Designing a minibinder against a tetratricopeptide repeat protein

The target is a tetratricopeptide repeat protein from Bacillales, and the sequence shown may be one domain of it.

Target sequence: MKSEQFVRNAYYCILQNDFKGALQWFEAAAAEDPDSAEIHYRCSVTYARSGRLDKAFEHAKLACELDPGKSEYLLNLQHLQSMRLVQEAKKVIDSGVAPASELYQMISVLKEAVRLDPLCEEAYIWLAVAYSQLNEHAQAIASLKEVIALQPQDQGLIDMLDQLKNRLSVYLHDS

Starting minibinder: MSDRSFRRRYDRLDERFEELLGRAKSPDDPAVELLWEAYLGLDDVYNAWVVYRLRRRRSRRRRRR

Predicted starting complex, target first:
Amino acid sequence: MKSEQFVRNAYYCILQNDFKGALQWFEAAAAEDPDSAEIHYRCSVTYARSGRLDKAFEHAKLACELDPGKSEYLLNLQHLQSMRLVQEAKKVIDSGVAPASELYQMISVLKEAVRLDPLCEEAYIWLAVAYSQLNEHAQAIASLKEVIALQPQDQGLIDMLDQLKNRLSVYLHDS
Amino acid sequence: MSDRSFRRRYDRLDERFEELLGRAKSPDDPAVELLWEAYLGLDDVYNAWVVYRLRRRRSRRRRRR
Repeated sequence: MKSEQFVRNAYYCILQNDFKGALQWFEAAAAEDPDSAEIHYRCSVTYARSGRLDKAFEHAKLACELDPGKSEYLLNLQHLQSMRLVQEAKKVIDSGVAPASELYQMISVLKEAVRLDPLCEEAYIWLAVAYSQLNEHAQAIASLKEVIALQPQDQGLIDMLDQLKNRLSVYLHDS
Repeated sequence: MSDRSFRRRYDRLDERFEELLGRAKSPDDPAVELLWEAYLGLDDVYNAWVVYRLRRRRSRRRRRR
């Protein structure tokens, strides 16, 4: 049918590294078959991979509304919501000048992001950064260990962990 | 299964997905179906990994009680 051909065209664009073209074909497929939860789910995943988080979230919500019993649609929606929470917290933490009360508020936001998606690597990284700014070195290390478990060969994360362990060692020695 | 096992599976599938990029000549090329299968495989591994972590979290909470 028309929507099936449009989906195939979208996948062809992905194979050509043309995500903009792919999204145009997915939107055409959704216009032809607006009640297809699967098409909206695939739109959402493709928008997310192209960095278009707001559009990805819009389609993910629609997929869940059209087929509320499909757990993979809910998991995708939760993943996208966790990414949105991370972006909120990152703005505050990355300023480097947030007061402790705001940092603890953003830690609460990041813990919700982890609750929604326990594979959200950035959530663990920003938890470690926030705890480090508060001199809560043990909690920063614990947060970083969770993301290293997901990415065990990422030398940047390993180096960051070594720095935090050294800071904790100095802290305990001076106490 | 473990975080390390899930990471290896995910990375192998993602590498396969990247190998497929740019190979198709038309929408009817068999490589298009392989891309679809790679997408499904990536999603399946990711979702299984999420479920593993959620189940592990519940087990840790039960032991603390």

All structures and binding changes here come from a model's predictions of each interface, and none has been measured.

The first mutant is P27Q. Pro27 lies in the loop between the binder's two helices, resting against target Arg8, Asn9 and Tyr12. The mutant ranks far lower than the starting design, which remains the incumbent, the best design so far. The model cannot place the mutant reliably, so its contacts are unknown. Glutamine may fit poorly in this spot, though that is only a guess.

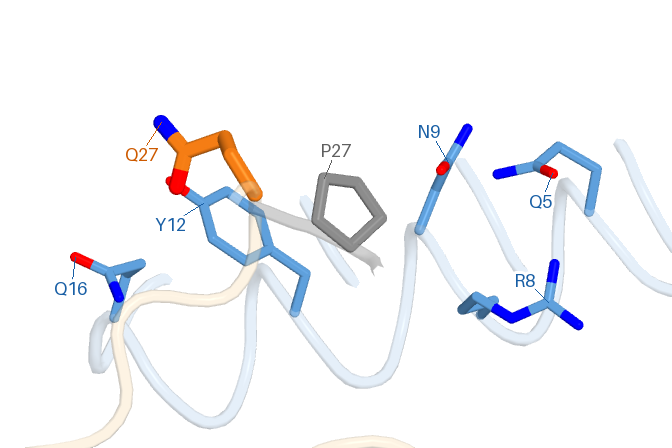
P27Q laid onto the earlier design's pose near target Arg8, Asn9 and Tyr12, with the old side chain gray, the new one orange and target residues blue. In every panel, a dashed line is a polar contact in that particular model; the text counts only contacts that most of the models share.

L35M alters the binder's second helix, where Leu35 lies against target Tyr11, Ile14 and Leu15. This mutant comes out ahead in the prediction and becomes the incumbent. Met35 meets the same residues, so the contacts alone do not explain the gain. Its unbranched, flexible side chain may settle more comfortably into this hydrophobic patch.

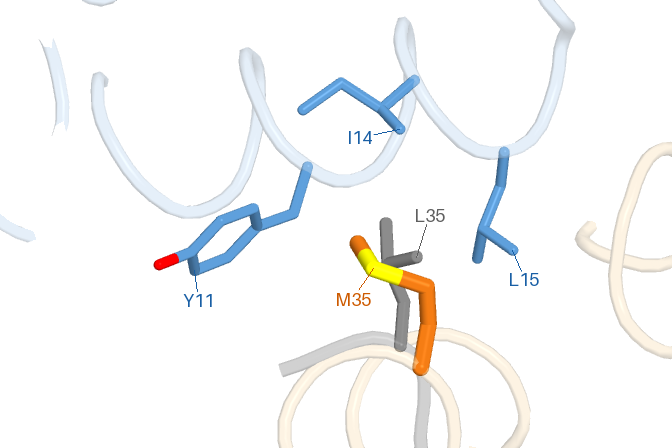
L35M beside target Tyr11, Ile14 and Leu15.

In the binder's first helix, D3K replaces an aspartate that only grazes target Ala149 and Leu150. By the model, the mutant is much less likely to bind, and it is dropped. No dependable binding arrangement emerges. The charge reversal might disturb an already arginine-rich helix, but the slight original contact does not account for so large a loss.

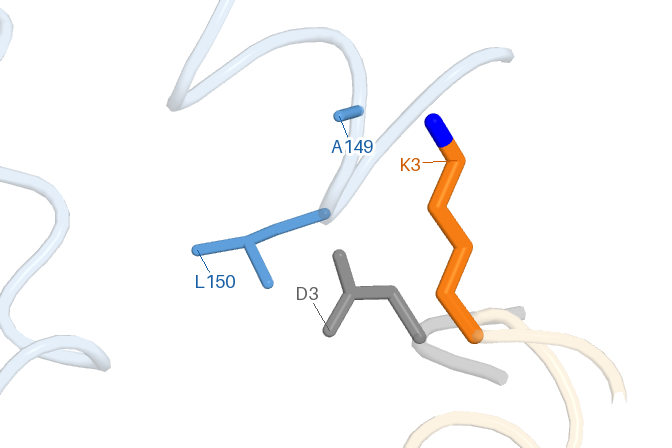
D3K near target Ala149 and Leu150.

R53Y changes a second-helix arginine that lies along target Pro118 and Leu150 and forms a salt bridge with Glu146. The change is expected to reduce affinity and is not kept. Tyr53 covers target Pro118, Leu119 and Leu150, but the salt bridge is gone, as is the hydrogen bond from binder Arg7 to the backbone of target Leu150. Extra nonpolar contact apparently cannot replace the charge pairing.

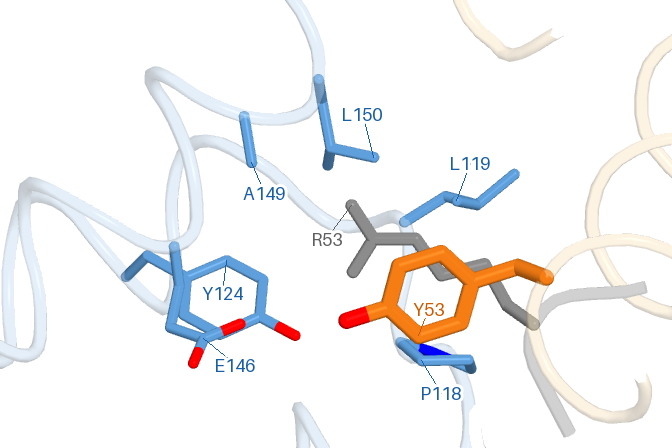
R53Y among target Pro118, Leu119, Glu146 and Leu150.

G22K returns to the binder's loop, where the backbone of Gly22 hydrogen-bonds to that of target Leu15. The mutant ranks lower, and the incumbent stands. Its position on the target is too uncertain for contacts to be read. Glycine can adopt backbone angles that strain other residues, and the loop may need that freedom here.

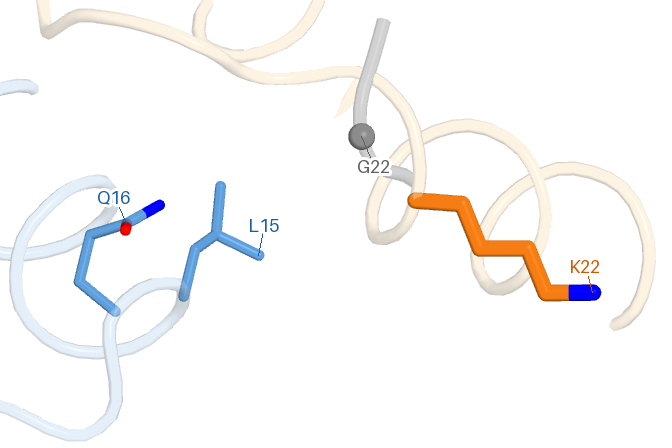
G22K next to target Leu15 and Gln16.

R53E puts an acid in place of the binder arginine that touches target Pro118 and Leu150 and pairs with Glu146. This mutant falls behind in the prediction and is discarded. Glu53 reaches target Pro118 and Leu119 but loses Leu150, and it bears the same charge as Glu146. Together with the tyrosine result, this suggests that a positive charge matters here.

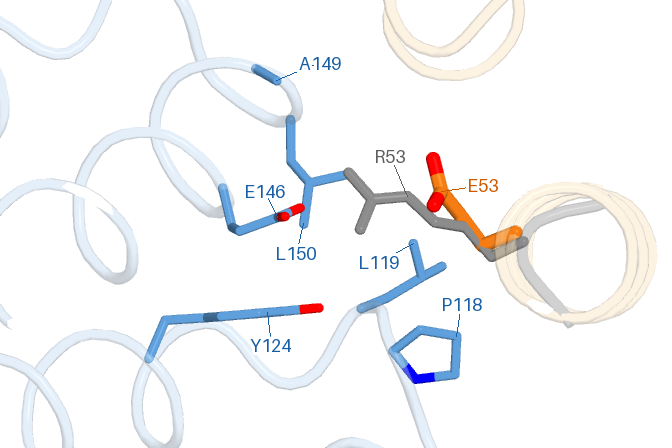
R53E with target Pro118, Leu119, Glu146 and Leu150.

L40P falls within the binder's second helix, at a leucine that just brushes target Arg42. The model rates the mutant less likely to bind, so leucine stays. Pro40 makes the same faint contact, while binder Pro27 loses touch with target Arg8 and binder Val32 with target Leu15. Proline lacks a backbone amide hydrogen and probably distorts the helix.

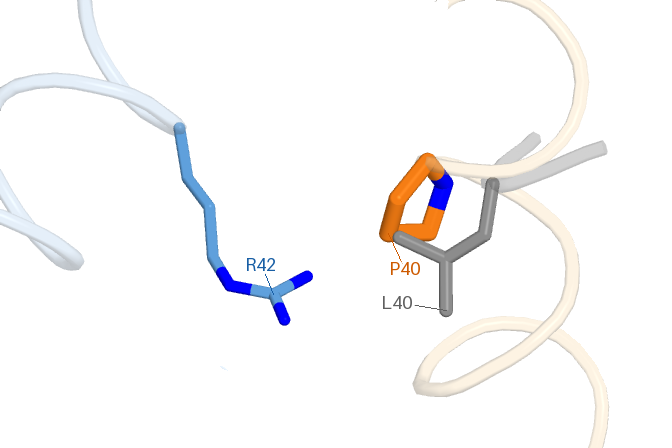
L40P near target Arg42.

L40V substitutes a shorter side chain for the same leucine at the fringe of target Arg42. The mutant ranks about level with the incumbent, which is retained. Val40 has no consistent contact with the target. Leucine evidently contributes little to the interface here, so shortening it costs little.

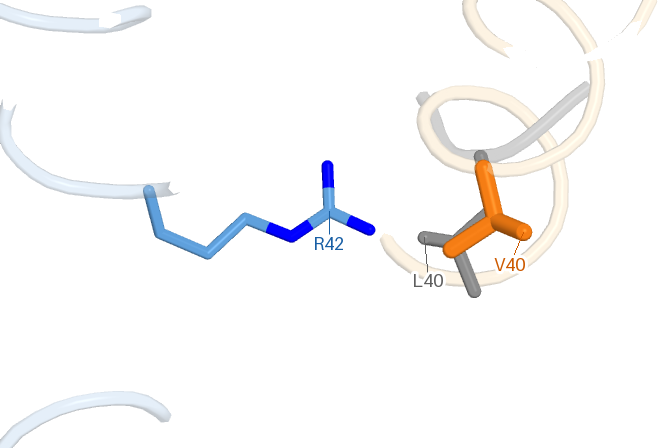
L40V near target Arg42.

V32Y changes a residue early in the binder's second helix, where valine nestles against target Tyr12 and Leu15. A large drop in affinity is predicted, and the change is rejected. The model finds no convincing way to seat this mutant. A plausible reason is that the bulky ring cannot fit a space that valine already fills.

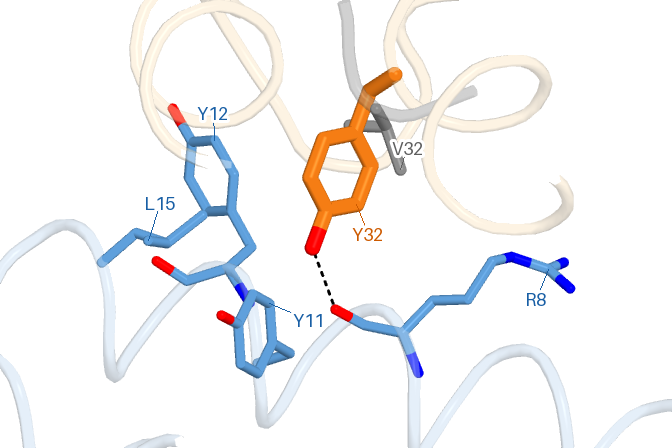
V32Y among target Arg8, Tyr11, Tyr12 and Leu15.

F17Y+L54R changes both binder helices. Phe17, in the first, touches target Ile14, and Leu54, in the second, touches target Pro118. The double mutant ranks higher and takes over as the incumbent. Tyr17 hydrogen-bonds to target Arg49. Arg54 keeps the Pro118 contact and adds hydrogen bonds to target Gln78 and the backbone of Leu116. Each new side chain offers a polar group that its predecessor lacked, which may explain the gain, but neither can be credited separately.

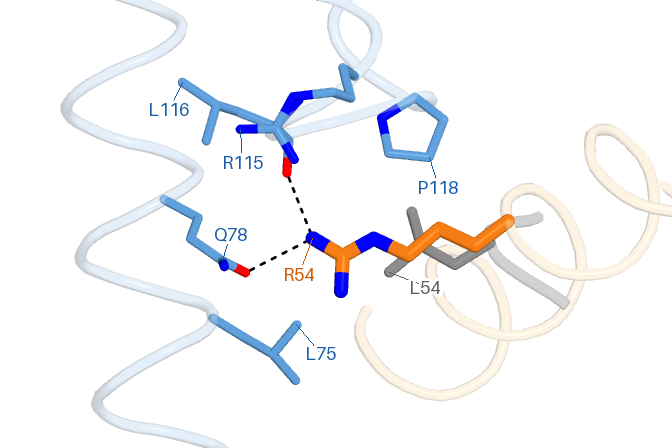
L54R, from the double mutant, with target Gln78, Leu116 and Pro118.

W36E removes a large aromatic residue of the second helix that leans on target Tyr11 and Arg42. The change is expected to enhance affinity and is carried forward. Glu36 still touches Tyr11 and now forms a salt bridge with Arg42, while binder Tyr39 gains contact with target Tyr11 and Ile14. The acid probably suits the arginine better than tryptophan does, and its smaller size may let neighbors move closer.

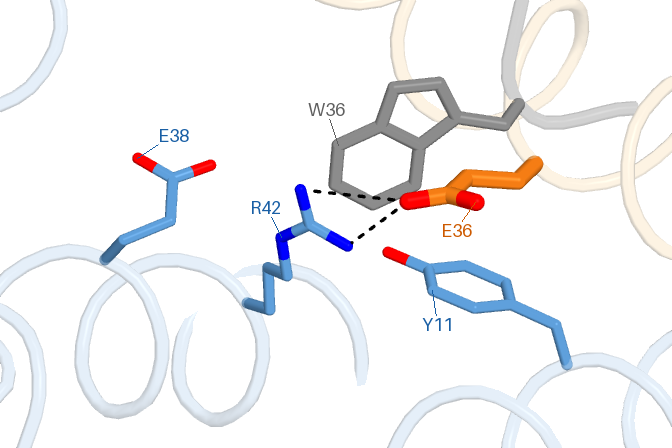
W36E with target Tyr11, Glu38 and Arg42.

P27A+E36F combines a loop change with a helix change. Binder Pro27 touches target Tyr12 and hydrogen-bonds through its backbone to Arg8, while binder Glu36 touches target Tyr11 and pairs with Arg42. The mutant comes out far behind in the prediction, and neither change survives. Ala27 contacts only target Asn9. Phe36 lies against Tyr11 and Arg42 without a salt bridge, and binder Tyr39 loses hydrogen bonds to target Thr46 and Arg49. Either change could be responsible, or both.

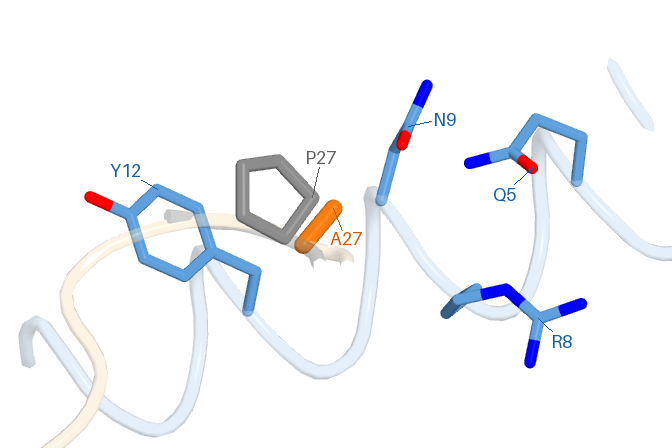
P27A, from the double mutant, near target Arg8, Asn9 and Tyr12.

L40M revisits the binder leucine that now skims target Tyr11 and Arg42. This mutant is more likely to bind, by the model, and is the new incumbent. Met40 makes fuller contact with both residues and also reaches target Tyr41. Methionine favors helices and extends farther than leucine or valine, so it probably spans a gap that they leave open.

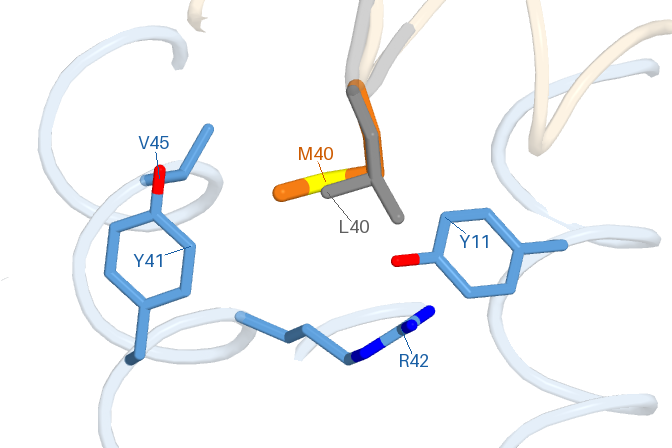
L40M against target Tyr11, Tyr41, Arg42 and Val45.

E37R reverses the charge of a second-helix residue that has no lasting contact with the target. The mutant ranks lower and is set aside. Arg37 finds no partner either, but the backbones of binder Pro27, Asp28 and Asp29 lose their hydrogen bonds to target Arg8. The effect seems indirect, perhaps because added positive charge is unwelcome facing a surface that carries Arg8 and Arg42.

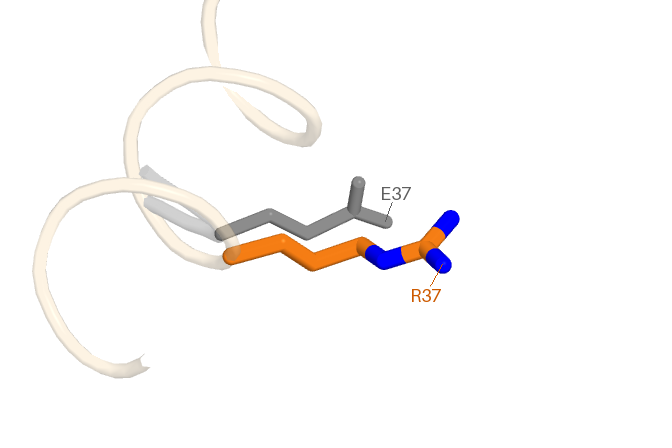
E37R, with no target residue close enough to be drawn.

M35F+R56L makes two changes in the binder's second helix. Met35 sits against target Ile14 and Leu15, whereas Arg56 makes no persistent contact in the incumbent. The pair is expected to reduce affinity and is not adopted. Phe35 touches the same residues as methionine, Leu56 stays clear of the target, and the binder loop again loses its backbone hydrogen bonds to target Arg8. The rigid ring may displace the loop, although a role for R56L cannot be excluded.

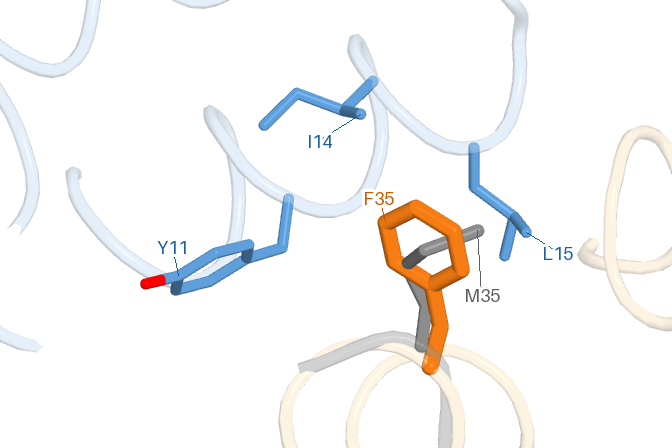
M35F, from the double mutant, beside target Tyr11, Ile14 and Leu15.

P27N replaces the loop proline that touches target Tyr12 and accepts a backbone hydrogen bond from Arg8. The prediction is essentially unchanged, and the incumbent keeps its place. Asn27 preserves both interactions and adds side-chain hydrogen bonds to target Gln5, Arg8 and Asn9, while binder Asp28 loses its bond to Arg8. Proline is therefore not essential. Asparagine may fit where the longer glutamine does not, though the two are tested in different backgrounds.

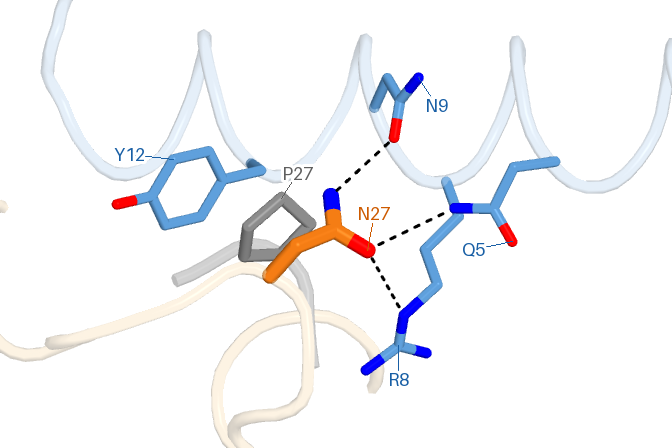
P27N with target Gln5, Arg8, Asn9 and Tyr12.

M1P+V32S changes the binder's first residue, which has no regular target contact, along with Val32, now tucked among target Arg8, Tyr11, Tyr12 and Leu15. The mutant comes out behind in the prediction and is left aside. Pro1 remains out of contact, Ser32 only grazes Tyr11, Tyr12 and Leu15, and the loop's backbone bonds to target Arg8 disappear. A small polar residue underfilling a hydrophobic site is the likelier cause, but the changes are not separated.

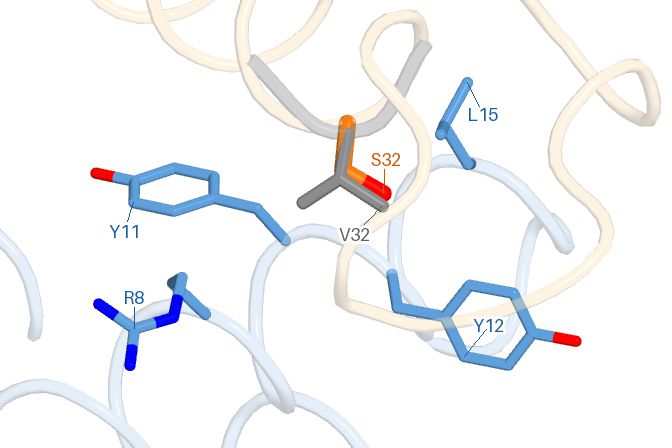
V32S, from the double mutant, among target Arg8, Tyr11, Tyr12 and Leu15.

The best design overall is the incumbent, F17Y+L35M+W36E+L40M+L54R. It ranks far higher than the starting design, and the model is confident of its interface.

Final sequence: MSDRSFRRRYDRLDERYEELLGRAKSPDDPAVELMEEAYMGLDDVYNAWVVYRRRRRRSRRRRRR

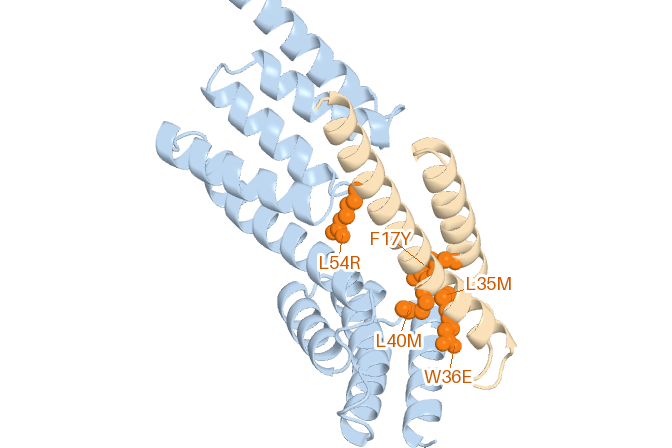
The final complex, with the target pale blue, the binder pale orange and the side chains that differ from the start as orange spheres.

For this target, the predictions favor a binder whose loop and long helix cover the hydrophobic patch of target Tyr11, Tyr12, Ile14 and Leu15. That calls for a compact nonpolar residue at binder position 32 and a flexible one, methionine, at 35, supported by Leu21 and Ala24. In the binder loop, glycine suits position 22 and proline or asparagine suits 27, while the backbone of residues 27 to 29 holds target Arg8.

Along the helix, acids are favored opposite the target's arginines: binder Glu33 pairs with Arg8, Glu36 with Arg42 and Asp43 with Arg49. Between these, binder Tyr39 spreads across the target surface and hydrogen-bonds to Thr46, and position 40 prefers the reach of methionine. Farther on, binder Tyr46, Trp49 and Val50 cover the region around target Pro118 and Leu119. At this end the favored charge is positive, with binder Arg53 pairing with target Glu146 and binder Arg7 with target Glu121. Binder Arg54 adds hydrogen bonds, though it is tested only alongside Tyr17.

The predictions argue against a bulky ring at binder position 32, glutamine at 27, lysine at 22, proline at 40 and loss of the positive charge at 53. They also disfavor turning binder Asp3 or Glu37 into basic residues, even though those positions make little or no contact with the target.